The surface covered by the binder in these designs is made of a loop, the helix ends on either side of it, and neighbouring strands. It belongs to an Mnd1 HTH domain-containing protein from Boreoeutheria, and the binder is a nanobody. All structures and outcomes here come from computer prediction, and none has been tested in the laboratory.

Target sequence, which may be one domain of the protein: MSKKKGLSAEEKRTRMMEIFFETKDVFQLKDLEKIAPKEKGITSMSVKEVLQSLVDDGMVDCERIGTSNYYWAFPSKALHTRKRKLEALESQLSEGSQKHASLQKSIEKAKIGRCETAKQIK

Starting nanobody: QVQLVESGGGLVQAGGSLKVSCAASGRTVSDYIMAWFRQAPGKEREFVSGIDRSGSTEYADSVKGRFTISRDNTKNTVSLQMDSLKPEDTAVYYCAASEFNIKRLFIMPLYQYWGQGTQVTVSS

Computed backbone of the complex, before any changes:
Amino acid sequence: MSKKKGLSAEEKRTRMMEIFFETKDVFQLKDLEKIAPKEKGITSMSVKEVLQSLVDDGMVDCERIGTSNYYWAFPSKALHTRKRKLEALESQLSEGSQKHASLQKSIEKAKIGRCETAKQIK
Amino acid sequence: QVQLVESGGGLVQAGGSLKVSCAASGRTVSDYIMAWFRQAPGKEREFVSGIDRSGSTEYADSVKGRFTISRDNTKNTVSLQMDSLKPEDTAVYYCAASEFNIKRLFIMPLYQYWGQGTQVTVSS
């Protein structure tokens, strides 16, 4: 037990993201369970939990290809997607008053959709 | 930001050959993994062939032995030589690029940059 001497949850997440950004590679969970302890000091027991939290927050993408799950991160993709969605809603709002209510509904639905996706079990 | 433009599509008889090319601008093709995907009417876009940064190539089973991907760093192009064409090869062919440095070139979500596509039609 090393709660006070171990990495914080926030530091583990930051170091996990470094693996993705530095390598620009695609990983399976078993790959990260070997790399993260060795390169970033994240205990192998923590890797699955940390990785899942990053997937839930949209910082890491996950897709099943064949029989295996693969993980990767586009540094600009997550930020870009949020920025483009906001710009599209802002453009619709500025284009007409009738779209005002529809944009508010779209914003609320987008928030609800993300929350439900984040709660969904793999 | 890299821009990709395909060329060389057209109409060809079954059994014939065609070469499509992808010209890159803004960035050097050797800094990317590059791939060709295709989409036939009513079907999902599918991997055809790719070339990684080291020059290693990968092919879909349906085109292996008939298609050859190549990269020309001096012309900043990637080309796909298509031989023994069949009607089922009819599709729009898309050039794609990714900054990822991976060996599994068929993983379509990793491709960040796409051309507009070039039509290849193979008549029977």
């Amino acid at each position: 037990m090393s709660k006070k001497k171990g990495l914080s949850a926030e530091e583990k997440r930051t170091r996990m993201m470094e693996i993705f950004f530095e390598t620009k590679d695609v990983f399976q969970l078993k790959d990260l369970e070997k790399i993260a302890p060795k390169e970033k000091g994240i205990t192998s027991m923590s890797v699955k939990e940390v990785l899942q939290s990053l997937v839930d927050d949209g910082m890491v993408d996950c897709e099943r290809i064949g029989t295996s799950n693969y993980y990767w991160a586009f540094p600009s993709k997550a930020l870009h997607t949020r920025k483009r969605k906001l710009e599209a809603l802002e453009s619709q709002l500025s284009e007409g008053s009738q779209k005002h209510a529809s944009l508010q509904k779209s914003i609320e639905k987008a928030k609800i959709g993300r929350c439900e996706t984040a709660k969904q079990i793999k | 930001q890299v821009q990709l433009v395909e060329s060389g599509g057209g109409l060809v008889q079954a059994g014939g050959s065609l070469k499509v090319s992808c010209a890159a601008s803004g960035r050097t093709v050797s800094d990317y993994i590059m791939a060709w995907f295709r989409q036939a009417p009513g079907k999902e876009r599918e991997f055809v062939s790719g070339i990684d940064r080291s020059g290693s190539t990968e092919y879909a089973d349906s085109v292996k032995g008939r298609f050859t991907i190549s990269r020309d760093n001096t012309k900043n192009t990637v080309s796909l030589q298509m031989d023994s064409l069949k009607p089922e090869d009819t599709a729009v062919y898309y050039c794609a690029a990714s900054e990822f440095n991976i060996k599994r070139l068929f993983i379509m979500p990793l491709y960040q940059y796409w051309g507009q596509g070039t039509q290849v039609t193979v008549s029977s």

Residues are numbered sequentially along each chain, without an antibody numbering scheme. On the target, the loop runs from K24 to Q28, flanked by the helical residues T23 and D31. The strands carry E63, I65, Y70 and W72, and lead into another loop at A73 and F74.

Each mutant is made from the template, meaning the best design so far, and is compared with it. The swaps lie in the nanobody's CDR3 loop. The first template is the starting nanobody, which cannot be placed reliably on the target.

## Mutant 1: position 112

Swapping Q to V at position 112 leaves predicted binding essentially unchanged. A polar amide gives way to a small, branched hydrocarbon, but the binder's placement remains uncertain, so neither side chain can be assigned a partner. The template keeps Q112.

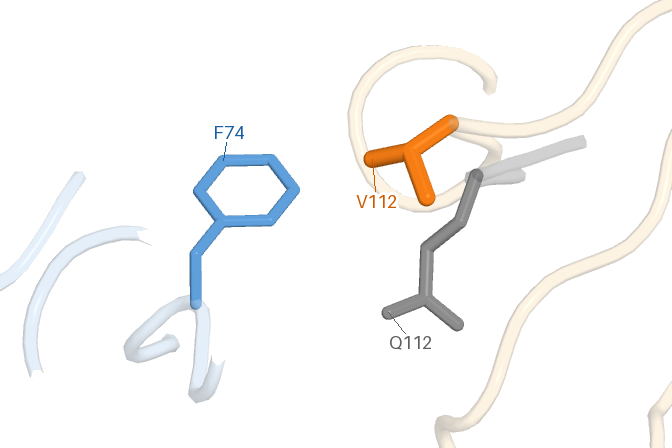
Q to V at position 112 is shown with target F74, with the old side chain in gray, the new one in orange and the target in blue. Each close-up shows one of several predicted models, with close polar atoms joined by dashes; some don't hold up in repeat predictions, and the text doesn't count them.

## Mutant 2: position 110

The swap of L to Y at position 110 is predicted to impair binding. Tyrosine is larger and more rigid than leucine and adds a hydroxyl. With neither design reliably docked, there are no contacts to explain the decline, and L110 stays.

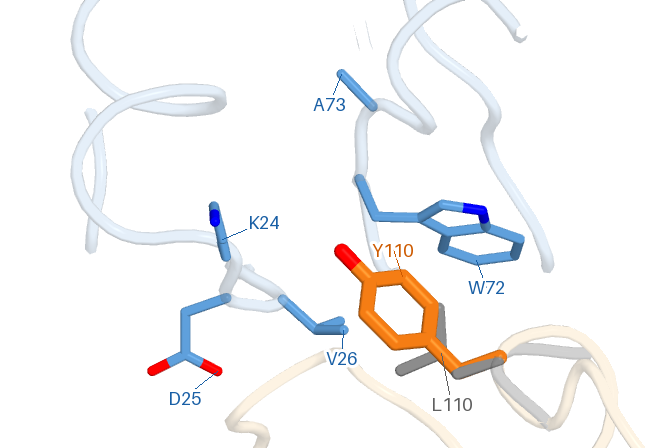
L to Y at position 110 is shown with target K24, D25, V26, W72 and A73, the old binder laid onto the new pose.

## Mutant 3: positions 100 and 110

With F to Y at position 100 and L to K at position 110, predicted binding is reduced. Both swaps make hydrophobic positions more polar, one through a hydroxyl and the other through a charge. The pose is still uncertain and their effects cannot be separated. Neither is kept.

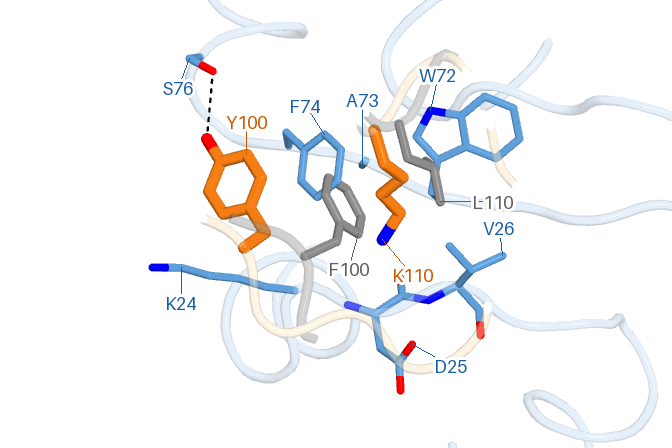
F to Y at position 100 and L to K at position 110 are shown with target residues including K24, V26, W72 and F74.

## Mutant 4: positions 101 and 104

Combining N to F at position 101 with R to P at position 104 is predicted to impair binding. The first adds a bulky ring, while the second removes a charge and restricts the backbone. No dependable pose shows which matters, and the template stands.

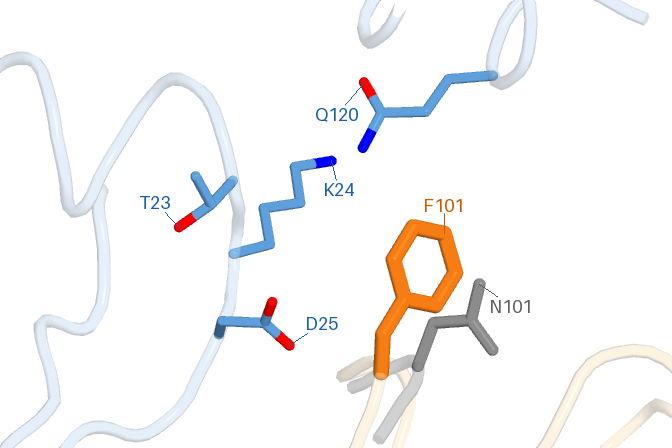
N to F at position 101 is shown with target T23, K24, D25 and Q120, the old binder laid onto the new pose.

## Mutant 5: position 112

For Q to M at position 112, predicted binding is about the same. Methionine has roughly the reach of glutamine without its amide. Like valine, it fails to settle the binder on the target, so Q112 remains.

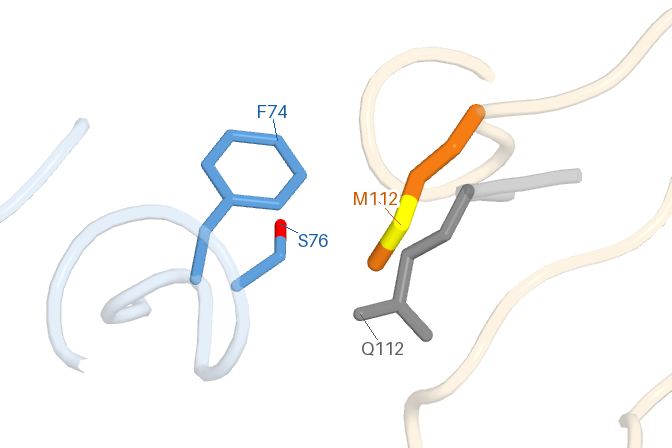
Q to M at position 112 is shown with target F74 and S76.

## Mutant 6: positions 111 and 112

This mutant carries Y to K at position 111 and Q to F at position 112, and predicted binding is reduced. In effect, an aromatic ring moves one place along the loop and a positive charge takes its old position. The placement is too uncertain to supply an explanation, and both swaps are dropped.

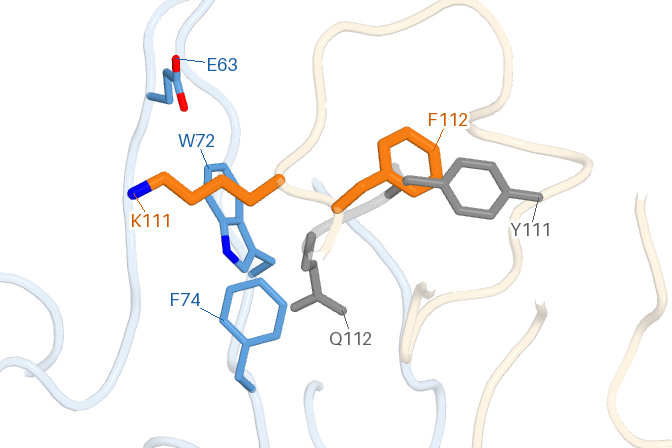
Y to K at position 111 and Q to F at position 112 are shown with target E63, W72 and F74, the old binder laid onto the new pose.

## Mutant 7: position 104

On its own, R to P at position 104 leaves predicted binding much as it was. This suggests that the decline in mutant 4 comes from F101, alone or combined with the proline. The binder still lacks a defined pose, so the result says little about what R104 could do in one. The template is retained.

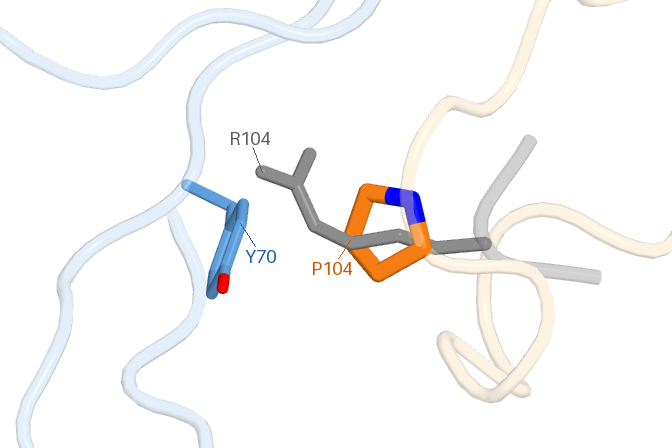
R to P at position 104 is shown with target Y70.

## Mutant 8: position 110

Changing L to I at position 110 is predicted to improve binding. The binder now takes up a credible pose, with I110 resting against the target's W72. Isoleucine is as large and hydrophobic as leucine, but branches closer to the backbone. That shape may help the loop settle against the tryptophan ring, though there is no reliable earlier pose for comparison. This mutant becomes the template.

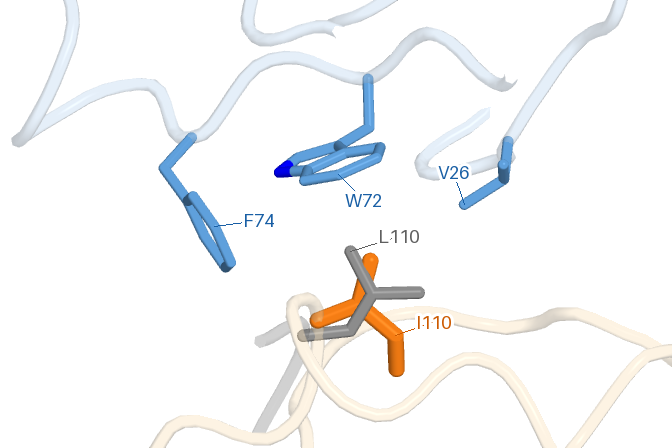
L to I at position 110 is shown with target V26, W72 and F74.

## Mutant 9: positions 101 and 110

When N to H at position 101 accompanies I to S at position 110, predicted binding is reduced. In the template, the backbone of N101 hydrogen-bonds to the backbone of target K24, and I110 lies against W72. In the mutant, the pose becomes uncertain again. Serine offers little surface to a tryptophan, and histidine might disturb the local backbone, so either could be responsible. The template keeps N101 and I110.

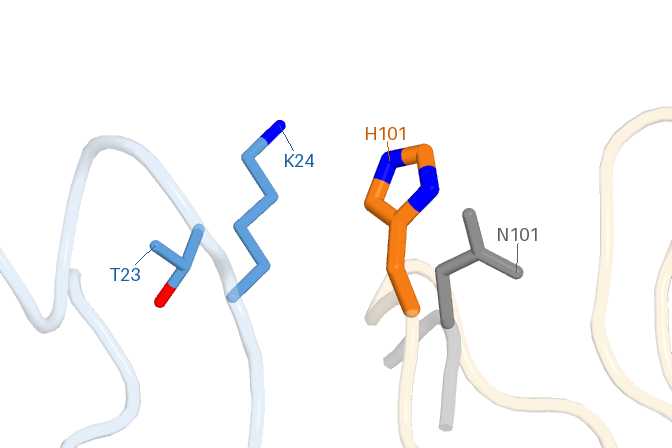
N to H at position 101 is shown with target T23 and K24.

## Mutant 10: positions 98 and 99

Predicted binding is improved by the pair S to A at position 98 and E to D at position 99. Position 98 has no consistent contact with the target before or after. E99 only grazes target K24 and P75, whereas D99 forms a salt bridge with K24 and sits against P75. Elsewhere, the binder's P109 gains contact with E63, while R104 loses its contact with Y70.

The shorter acid may hold its charge in a better place for the lysine. However, A98 could also help by shaping the loop, so the credit belongs to the pair. Both enter the template.

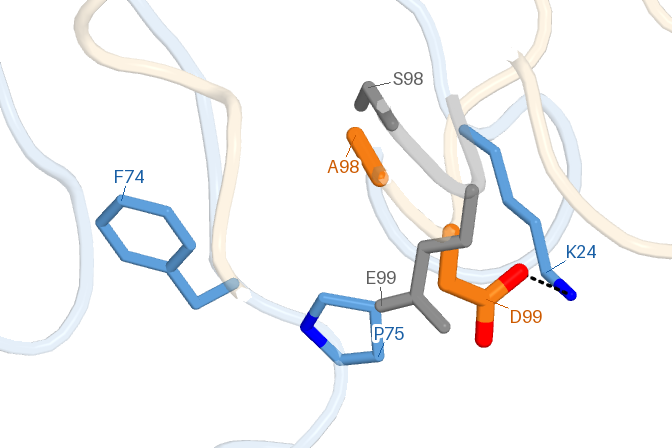
S to A at position 98 and E to D at position 99 are shown with target K24, F74 and P75.

## Mutant 11: position 102

With I to S at position 102, predicted binding is greatly improved. I102 lies against target D25 and V26, which puts a hydrocarbon beside a charged carboxylate. S102 stays close to D25 and forms a hydrogen bond with it, plausibly a better match for an acid.

The effect spreads along the loop. The binder's R104 gains a hydrogen bond to Q28 and returns to Y70, and F106 also reaches Y70, although F100 loses touch with P75. The small serine may thus allow the whole loop to seat better. It joins the template.

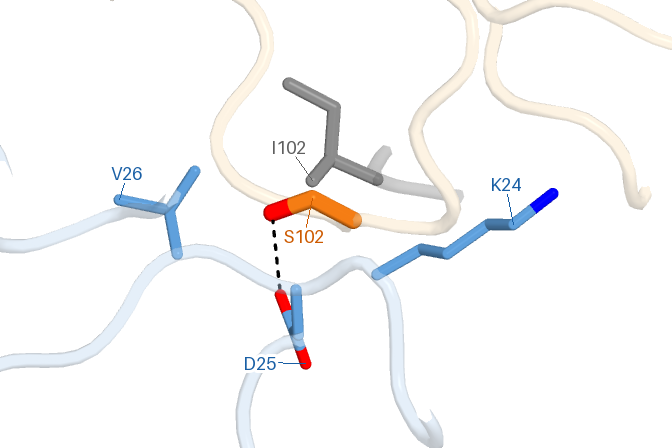
I to S at position 102 is shown with target K24, D25 and V26.

## Mutant 12: positions 104 and 107

Together, R to F at position 104 and I to F at position 107 are predicted to impair binding severely. In the template, R104 forms a salt bridge with target D31, hydrogen-bonds to Q28 and the V26 backbone, and leans on Q28 and Y70. F104 touches V26 and Y70 but cannot replace those polar bonds.

F107 keeps the isoleucine's contacts with I65, Y70 and W72 and adds V26. Meanwhile, the binder's F106 loses I65 and Y70, and P109 loses E63. Both the missing arginine and crowding by the new rings are plausible causes. Neither swap is kept.

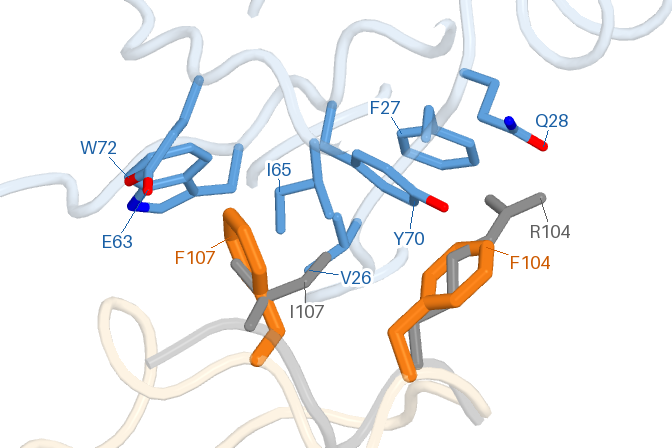
R to F at position 104 and I to F at position 107 are shown with target residues including V26, Q28, I65, Y70 and W72.

## Mutant 13: positions 106 and 110

Predicted binding is sharply reduced by F to M at position 106 together with I to Q at position 110. F106 covers target I65 and Y70, but M106 finds no lasting partner. I110 meets both V26 and W72 in this template, while Q110 keeps only V26. The binder's I107 also loses W72, and S102 no longer nestles against D25. The pair appears to loosen the hydrophobic part of the interface, with each swap's share unknown. The template stands.

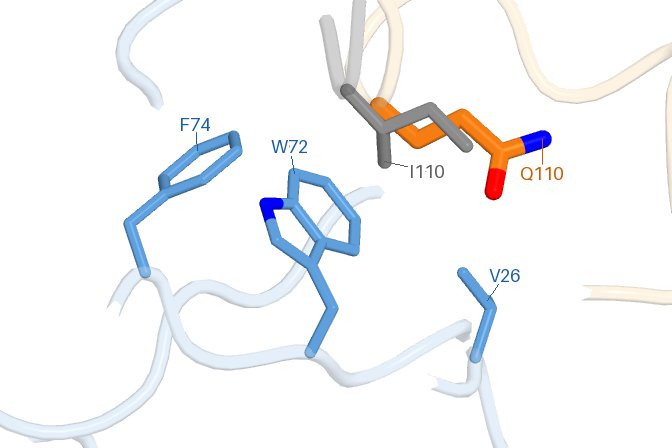
I to Q at position 110 is shown with target V26, W72 and F74.

## Mutant 14: position 109

The swap of P to S at position 109 makes little difference to predicted binding. P109 rests against target E63 and W72. S109 keeps the W72 contact and hydrogen-bonds to E63, while the binder's F100 loses contact with K24. The new bond may simply offset the lost packing and proline's rigidity. The template retains P109.

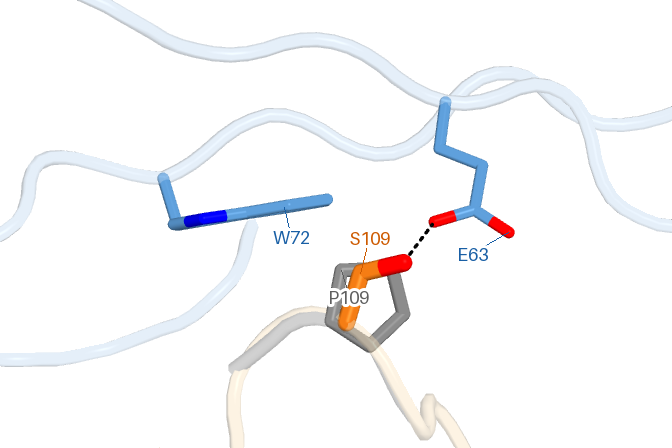
P to S at position 109 is shown with target E63 and W72.

## Mutant 15: position 102

Replacing the serine, S to A at position 102, is predicted to impair binding. Alanine lacks the hydroxyl, so the hydrogen bond to target D25 disappears, leaving only faint contact with K24, D25 and V26. Small size alone therefore seems insufficient to explain serine's advantage. S102 stays.

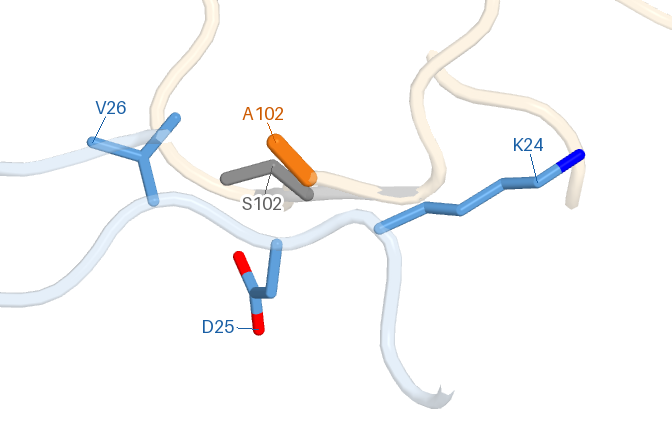
S to A at position 102 is shown with target K24, D25 and V26.

## Mutant 16: positions 107 and 110

With I to P at position 107 and I to L at position 110, predicted binding is greatly reduced. I107 spans target I65, Y70 and W72, whereas P107 reaches only I65. L110 touches V26 and W72, as I110 does. The lost contacts point toward the proline, but mutant 8 also favors isoleucine over leucine at 110, so both swaps may contribute. Both are discarded.

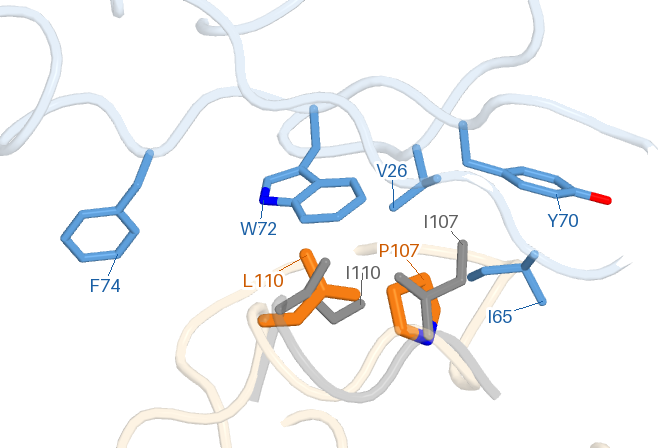
I to P at position 107 and I to L at position 110 are shown with target V26, I65, Y70, W72 and F74.

## Mutant 17: position 102

After S to N at position 102, predicted binding is reduced. N102 lies against target D25 and V26, much as isoleucine does, and lacks serine's hydrogen bond to D25. The binder's I107 also loses W72. Since serine outperforms isoleucine, alanine and asparagine, the position seems to need a donor with the right size and reach. The template keeps S102.

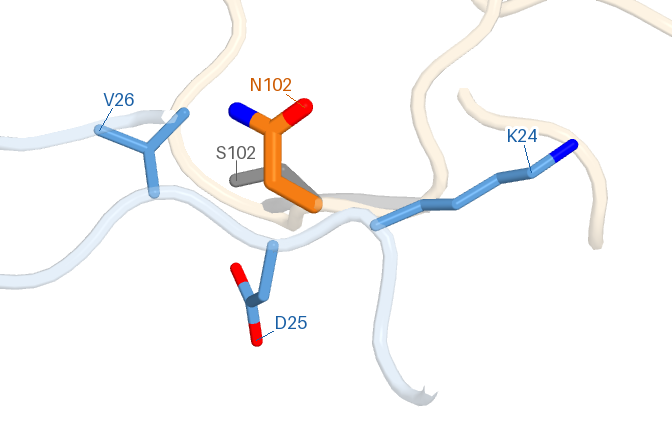
S to N at position 102 is shown with target K24, D25 and V26.

## The final design

The best design is mutant 11, which carries S to A at position 98, E to D at position 99, I to S at position 102 and L to I at position 110. Its predicted binding is greatly improved over the start, and its interface is modelled with confidence.

Final sequence: QVQLVESGGGLVQAGGSLKVSCAASGRTVSDYIMAWFRQAPGKEREFVSGIDRSGSTEYADSVKGRFTISRDNTKNTVSLQMDSLKPEDTAVYYCAAADFNSKRLFIMPIYQYWGQGTQVTVSS

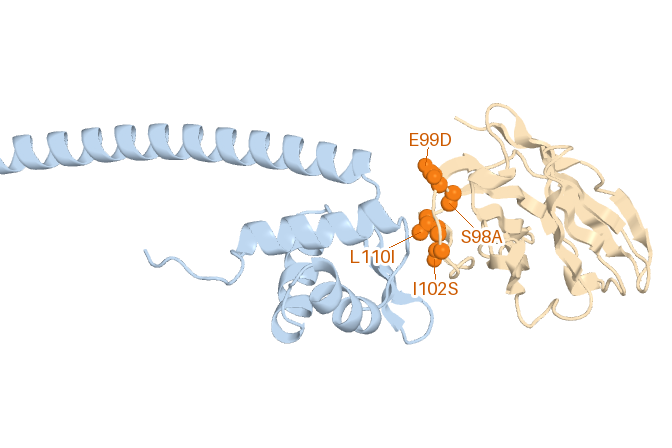
The whole final complex is shown with the target in pale blue, the binder in pale orange and the side chains that differ from the start as orange spheres.

## What this target wants

Along the target's loop and the adjoining helix, the predictions favor well-placed polar partners. The binder's D99 pairs with K24, the N101 backbone bonds to the K24 backbone, and S102 offers a short hydroxyl to D25. R104 links V26, Q28 and D31. Of these choices, serine at 102 has the most direct support.

Over the strands and nearby nonpolar residues, the predictions favor hydrophobic side chains of the right shape. The binder's F106 covers I65 and Y70, I107 spans those and W72, and I110 meets V26 and W72. F100, changed only in a pair that fares worse, stretches from K24, D25 and V26 to W72 and F74. Position 109 accepts proline or serine beside E63. Q112 touches F74, but its alternatives are tried only on a binder with an uncertain pose.

The predictions argue against isoleucine, alanine or asparagine at 102, and against tyrosine or leucine at 110. With less certainty, because the evidence comes from paired swaps, they also discourage polar residues at 110, rings at 101, replacing R104 or F106 in the settled pose, and phenylalanine or proline at 107.